# Mutational analysis of a nanobody designed against shikimate kinase

The target was shikimate kinase from a Bacteroidia bacterium, an enzyme of the pathway that supplies aromatic amino acids. The site was mostly helical, with several adjoining loops, and mixed hydrophobic and charged side chains.

Target sequence: MRIYLIGYMGAGKSVLGRELALKMGFDFIDLDQMVELQKNQTISSIFETHGEATFREFEKEALLQTANLENTIISTGGGAPCFSDNINWMNENGLTVFLKVSLGKLFHRLTLSKKDRPLIKDKPDLDLMEFMIENLIQREEYYSKAKLVCEDDNLTSEMLFSIIQKETDYSK

Starting nanobody (VHH) sequence: EVQLVESGGGLVQAGGSLGLSCSASGLFISTSMMGWYRQAPGKQREFVARIGILGTTKYADTVKGRFTISRDNAKNTVYLQMNSLKPEDTAVYYCSSLTDPFLEYWGQGTLVTVSS

Predicted starting complex, target first:
């Protein structure tokens, strides 16, 4: 079984994904980290030196390689479902789970992360909430194609495991 | 490589009009918040106009009703139409982008000089 976790930055895909993998006896993979390891570059460096289109090609290549994995939870980057027909491919090759977190909670988590990003800290005129709203609206058409939608700001790995068991009749 | 390249700057008479372009390469403006900032000699850089991913616009009070931001996603280009120009609009104009995951890029700027 392959499970793809989908959602915006700050949705908790990596934290919940690792915990879920432990509960299920599955492996855990972060698709963004997989790209970074394969290219020996950070995502921001790939954008800077090669551009966004090339990053999306690398992302798709890494995604397609996950077809060789079994009993694995894959956390995807926020943009991954939205490019190159990736959401349809994920739906054909595994169980997609949209971790739908409220805008308020996403914004709160992002502002904590902003303390570590000088460009964001130094742009107080930037309407970050407006950017996030429009970005999420544009992405919703892709996220909503997930087989499972989990809309809960307080979703735990225990709750997520229970939902997956019910949907797939999975019994460990 | 990500680049934002401004063009269309120059000398214009007060009351005149000028159109600026920002051509983007290495990123998709269709998934970015795009903006214009300006810096006059001896002053801090200030916000001029912003266009969001869904086309929502915002303007600085000093340019409202005179300036119009727009974009053409097919050409990967952002525009600033400047009408009823004043000497106070004299500045270097910079194109800016914000792209998920919160990557920010800046152009080199284009000089606009408004003569009285």
């Amino acid at each position: 079984m392959r499970i793809y976790l989908i959602g915006y930055m700050g949705a908790g895909k990596s934290v919940l994904g690792r915990e879920l993998a432990l509960k299920m006896g599955f492996d855990f993979i972060d698709l963004d980290q997989m790209v970074e390891l394969q290219k020996n570059q950070t995502i921001s460096s790939i954008f800077e030196t090669h551009g966004e289109a090339t990053f999306r090609e690398f992302e798709k290549e890494a995604l397609l390689q996950t077809a060789n994995l079994e009993n694995t939870i894959i956390s995807t980057g926020g943009g991954a479902p939205c490019f190159s027909d990736n959401i349809n491919w994920m739906n054909e090759n595994g169980l997609t789970v949209f971790l739908k977190v409220s805008l308020g909670k996403l914004f709160h988590r992002l502002t904590l992360s902003k303390k570590d990003r000088p460009l964001i800290k130094d742009k107080p005129d930037l309407d970050l909430m407006e950017f996030m709203i429009e970005n999420l609206i544009q992405r919703e058409e892709y996220y909503s194609k997930a087989k499972l939608v989990c809309e809960d700001d307080n979703l735990t790995s225990e709750m997520l495991f229970s939902i997956i068991q019910k949907e797939t009749d999975y019994s460990k | 490589e990500v680049q934002l390249v401004e063009s269309g700057g120059g000398l214009v008479q007060a009351g005149g009009s000028l159109g600026l372009s920002c051509s983007a390469s290495g990123l998709f403006i269709s998934t970015s918040m795009m903006g214009w900032y300006r810096q006059a000699p001896g002053k801090q850089r200030e916000f001029v106009a912003r266009i969001g991913i869904l086309g929502t616009t915002k303007y600085a009070d000093t340019v409202k009703g005179r300036f119009t931001i727009s974009r053409d996603n097919a050409k990967n280009t952002v525009y600033l139409q400047m009408n009823s120009l004043k000497p106070e609009d004299t500045a270097v104009y910079y194109c800016s982008s914000l792209t998920d995951p919160f990557l920010e890029y800046w152009g080199q700027g284009t000089l606009v000089t408004v003569s009285s």

All structures and changes in binding were computational predictions, unconfirmed by measurement. Residues were numbered sequentially along each chain, not by an antibody scheme. Each trial mutated the binder and was compared with the parent sequence, the best design up to that point.

## Trial 1: G52N/Y105F

Binder G52 in CDR2 grazed target E134, and binder Y105 in CDR3 grazed target F47 and E48. Predicted affinity went down with G52N/Y105F, and the parent sequence was kept.

Both new side chains made closer contact, with N52 hydrogen-bonding to target E134. However, binder L54 and T56 lost their own hydrogen bonds to that glutamate. The asparagine may have disturbed CDR2, although its effect was not isolated.

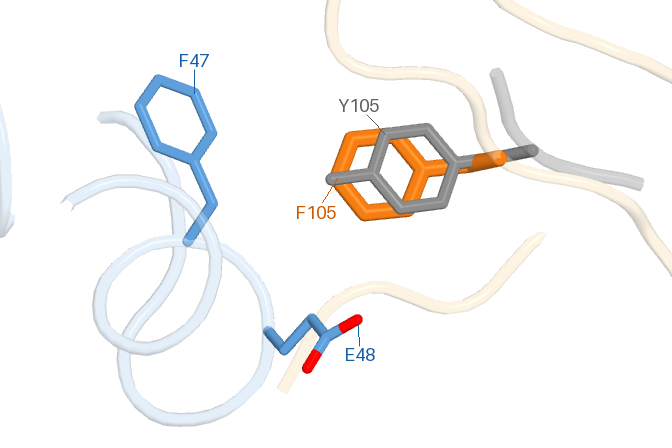
Y105F near target F47 and E48, with the old side chain in gray, the new one in orange and target residues in blue. In every panel, a dashed line is a polar contact in that particular model; the discussion ignores those that don't recur across predictions.

## Trial 2: L54N/F102M

Binder L54 lay against target E134 and I137 and made a backbone hydrogen bond to E134. Binder F102 occupied a pocket formed by target M9, L110, I120, L128, F131 and M132. L54N/F102M lowered predicted binding relative to the parent sequence and was discarded.

N54 lost the hydrogen bond and target I137, while M102 reached only target M9, L128 and F131. Reduced hydrophobic burial at either position could explain the decline.

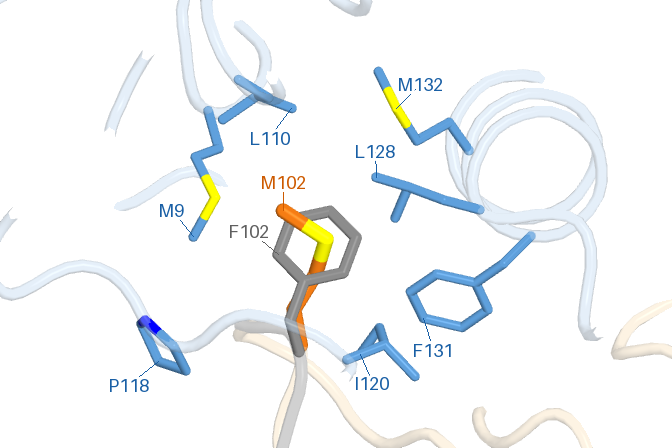
F102M among target M9, L110, I120, L128, F131 and M132.

## Trial 3: T56S/P101L

Binder T56 hydrogen-bonded to target E134, and binder P101 rested against target M9. The double mutant was predicted to be affinity-enhancing and became the parent sequence.

S56 kept the hydrogen bond, while L101 contacted target F47 and F55 in place of M9. Binder D100 gained a salt bridge to target R56, though it also approached the like-charged target E52. Burying leucine against aromatic rings plausibly helped, but neither mutation was tested alone.

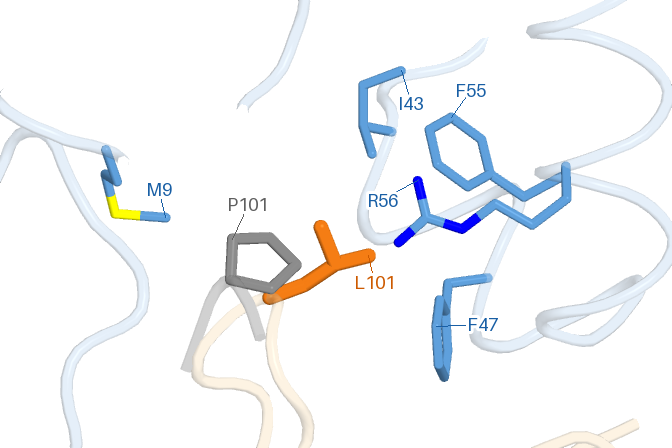
P101L with target M9, I43, F47, F55 and R56.

## Trial 4: T31S

Binder T31 in CDR1 made only glancing contact with target E52, F131 and Q138. T31S left predicted binding about as it was and was not retained.

Serine was similarly peripheral, suggesting that the threonine methyl group contributed little.

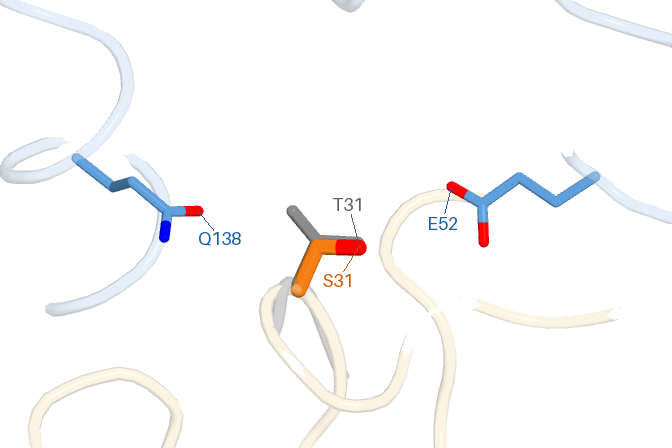
T31S near target E52 and Q138.

## Trial 5: F102W

In the parent sequence, binder F102 contacted target M9, L110, F131 and M132. Predicted affinity went up with F102W, which joined T56S/P101L in the parent sequence.

W102 preserved those contacts, reached target L128 and hydrogen-bonded to target Y8. The larger indole ring probably filled the pocket more completely while offering an NH donor that phenylalanine lacks.

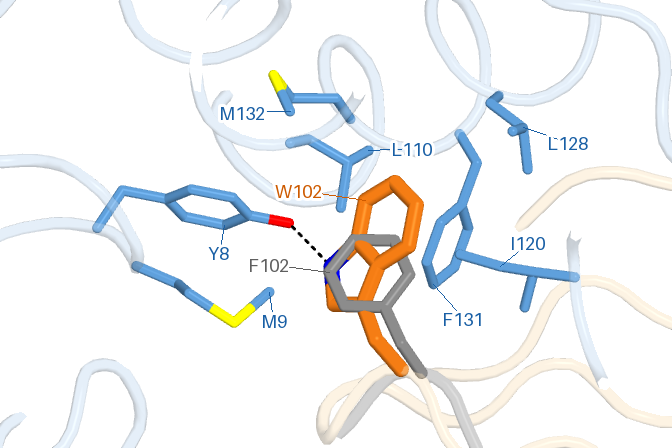
F102W among target Y8, M9, L110, I120, L128, F131 and M132.

## Trial 6: D100S/W102F

Binder D100 formed salt bridges with target R56 and R139 while lying near target E52. Binder W102 filled the hydrophobic pocket and bonded to target Y8. Predicted binding for D100S/W102F fell below that of the parent sequence, which was kept.

S100 only brushed the arginines, and F102 lost the Y8 bond and the contacts with target L128 and M132, though it touched I120. Any relief of repulsion from target E52 apparently failed to offset these combined losses.

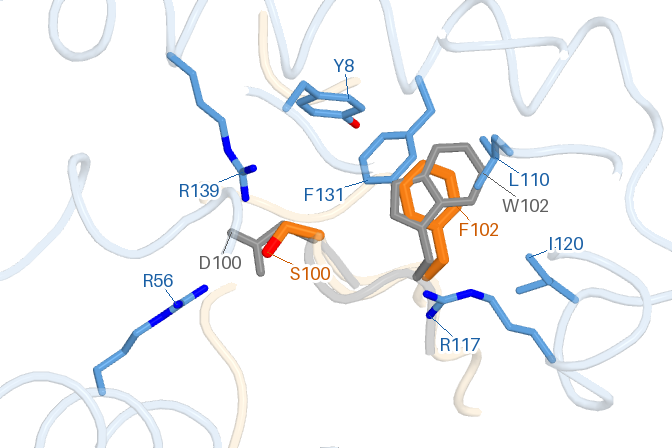
D100S/W102F with target Y8, R56, L110, I120, F131 and R139.

## Trial 7: L101Y/Y105K

Binder L101 lay against target F47 and F55, and binder Y105 against target F47 and E48. The mutant was classed as affinity-neutral in the prediction and was not carried forward.

Y101 added contact with target I43 and hydrogen bonds to target D32 and, through backbone, R117. K105 merely skimmed target E48, and binder V2 and L27 also lost target F47. Gains at one position may have cancelled losses at the other.

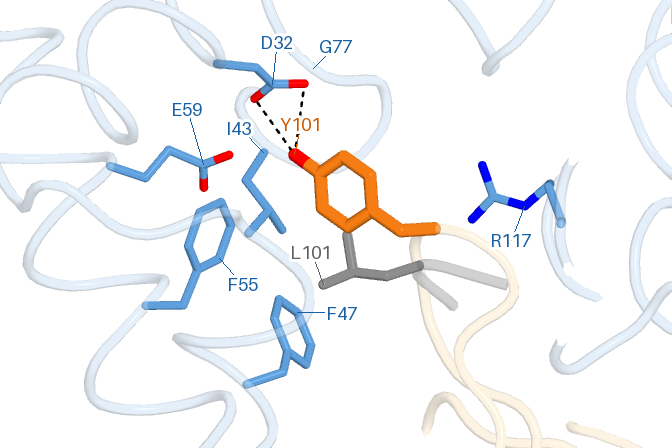
L101Y with target D32, I43, F47, F55 and R117.

## Trial 8: G55D

Binder G55 in CDR2 scarcely reached target E134. G55D had essentially no effect on computed binding, so the parent sequence stood.

Aspartate remained just as marginal, probably too exposed for its charge to matter.

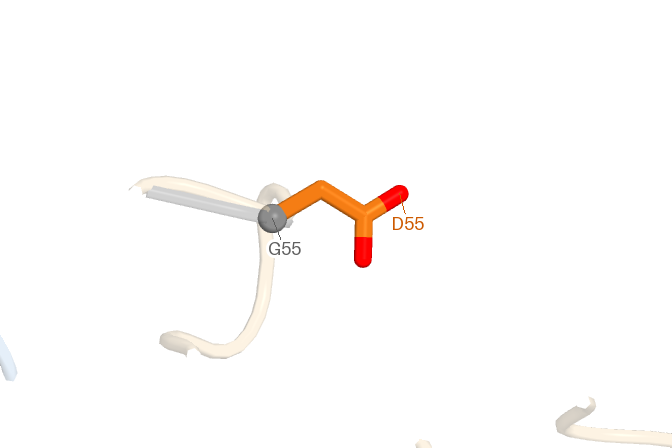
G55D, with no target residue close enough to be drawn.

## Trial 9: L27T/I53A

Binder L27 touched target F47. Binder I53 lay across target F131, E134, N135 and Q138 and made a backbone hydrogen bond to E134. Predicted affinity declined with L27T/I53A, and the pair was dropped.

T27 exchanged its hydrophobic contact for a hydrogen bond to target E52, and A53 retained only the backbone bond. Binder V2 and T99 also lost target F47. Shortening both side chains likely sacrificed more packing than the new bond repaid.

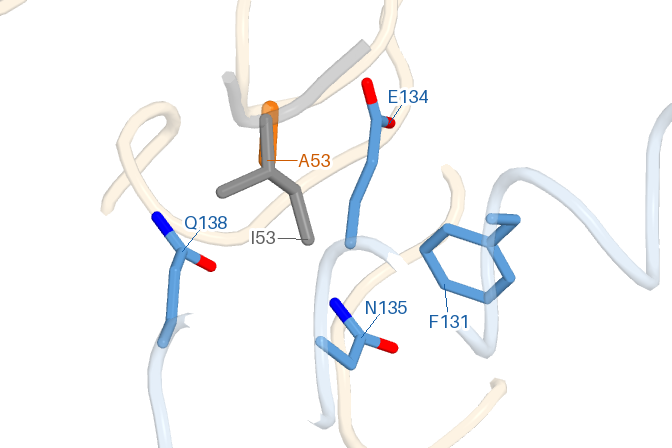
I53A beside target F131, E134, N135 and Q138.

## Trial 10: G52R/D100Y

Binder G52 lay at the fringe of target E134, and binder D100 paired with target R56 and R139. G52R/D100Y put predicted binding far below that of the parent sequence and was discarded.

The complex could not be modelled reliably, so no new contacts could be assigned. Crowding of CDR2 by arginine and replacement of a salt-bridging carboxylate with a bulky ring were both possible causes.

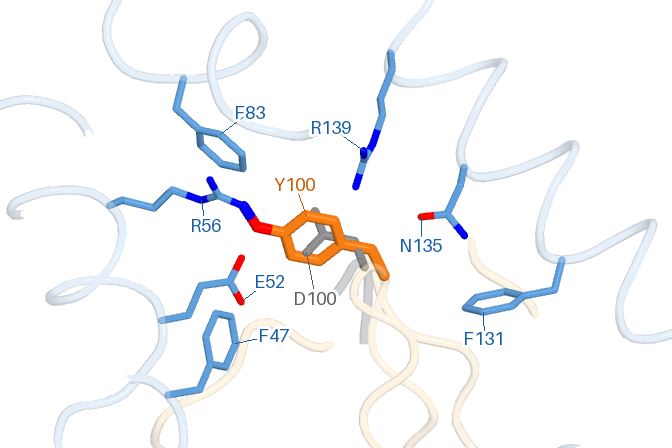
D100Y with target F47, E52, R56, F131 and R139.

## Trial 11: I53V/L101W

Binder I53 covered target F131, E134, N135 and Q138, while binder L101 met target F47 and F55. The mutant was predicted to be affinity-reducing, leaving the parent sequence in place.

V53 lost target N135. W101 hydrogen-bonded to target D32 and added contacts with target I43 and R56, but binder V2, L27 and M33 lost contacts with target E48, F47 and K123, respectively. The contacts did not clearly explain the result, though the bulky ring may have shifted the binder.

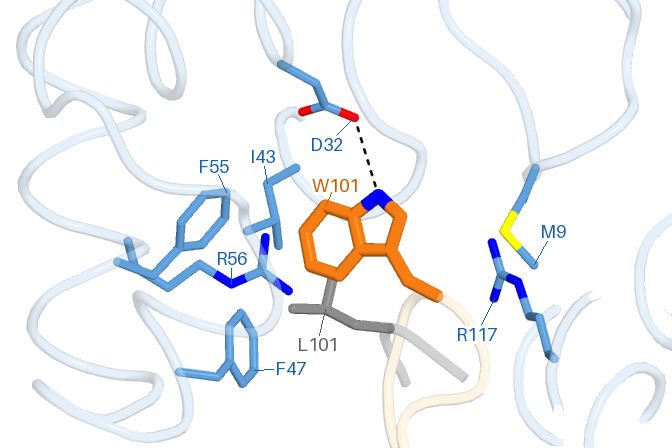
L101W with target D32, I43, F47, F55 and R56.

## Trial 12: S96P

Binder S96, at the base of CDR3, lightly touched target K123. S96P reduced predicted binding and was not retained.

P96 contacted target L119 and several new contacts appeared nearby, but binder Y37 lost its hydrogen bond to target K123 and binder M33 lost contact with the same lysine. Proline, which restricts the backbone and lacks an amide hydrogen, may have distorted the anchoring of CDR3.

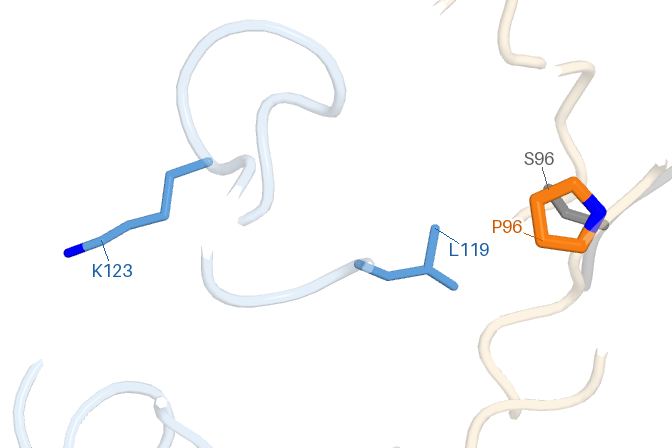
S96P near target L119 and K123.

## Trial 13: T31D/W102F

Binder T31 sat loosely beside target E52, F131 and Q138, and binder W102 occupied the pocket, bonded to target Y8. Computed affinity went down with T31D/W102F, and the parent sequence was kept.

D31 placed a negative charge near target E52. F102 still made broad pocket contacts but could not hydrogen-bond to target Y8. Trial 5 suggested that this reversion was costly in itself, and repulsion may have added to the loss.

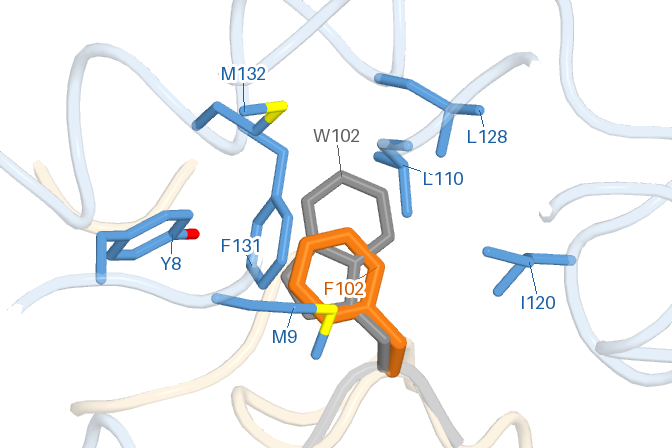
W102F among target Y8, M9, L110, I120, L128, F131 and M132.

## Trial 14: S30N

Binder S30 in CDR1 made a backbone hydrogen bond to target Q138. Predicted binding with S30N was level with that of the parent sequence, which remained unchanged.

N30 preserved the bond, as expected for an interaction that does not depend on the binder side chain.

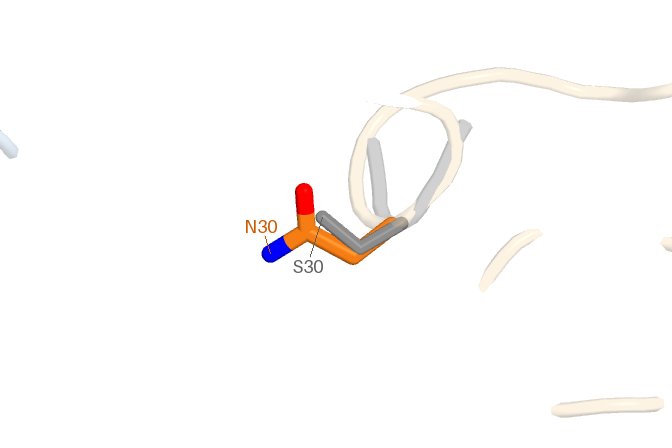
S30N, with no target residue near enough to be shown.

## Trial 15: S56T/T99I

Binder S56 hydrogen-bonded to target E130 and E134, and binder T99 touched target F47. The prediction classed this mutant as affinity-reducing, and it was dropped.

T56 bonded only to target E134. I99 kept its contact with target F47, but binder V2 and L27 lost theirs. Either the missing hydrogen bond or displacement of neighbors by isoleucine could have been responsible.

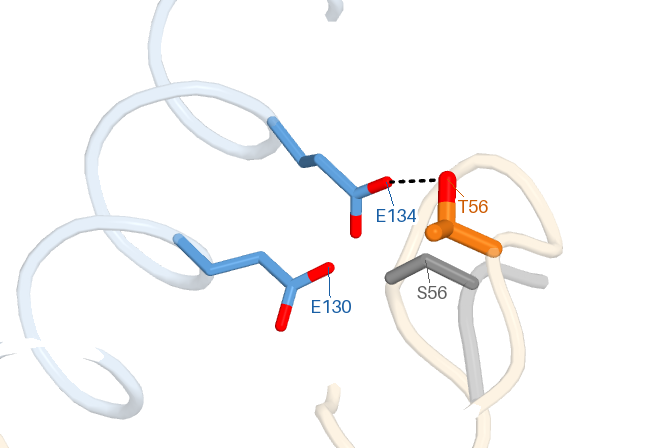
S56T beside target E130 and E134.

## Final design: T56S/P101L/F102W

The best design carried the mutations from trials 3 and 5. It was predicted to bind far better than the starting nanobody, with moderate confidence in the modelled interface.

Final sequence: EVQLVESGGGLVQAGGSLGLSCSASGLFISTSMMGWYRQAPGKQREFVARIGILGSTKYADTVKGRFTISRDNAKNTVYLQMNSLKPEDTAVYYCSSLTDLWLEYWGQGTLVTVSS

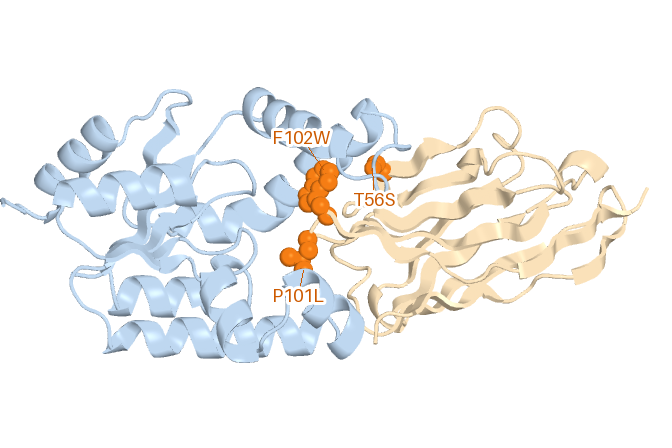
The final complex, with the target in pale blue, the binder in pale orange and the T56S/P101L/F102W side chains as orange spheres.

## Features favored by the target

The predictions favored a hydrophobic CDR3 tip flanked by charged anchors. The clearest preference was for tryptophan at binder position 102, filling the pocket of target M9, L110, L128, F131 and M132 and bonding to Y8. Leucine at binder position 101 suited target F47 and F55, and larger aromatics gave no net gain in the pairs tested. Binder D100 paired with target R56 and R139, and binder E104 with target K123, although the latter was never varied.

In CDR2, the favored design kept glycine at position 52, hydrophobic I53 and L54 against the target helix bearing E134, and a small hydroxyl side chain at 56 for target E130 and E134. Binder positions 30, 31 and 55 each tolerated a small polar substitution without benefit.

Proline at binder position 96 was disfavored, as was returning W102 to phenylalanine. Evidence from paired mutations also argued against enlarging binder G52, trimming I53, removing the D100 carboxylate or adding acidic residues near target E52. New local contacts often brought no predicted gain when existing ones around target F47, K123 or E134 were lost.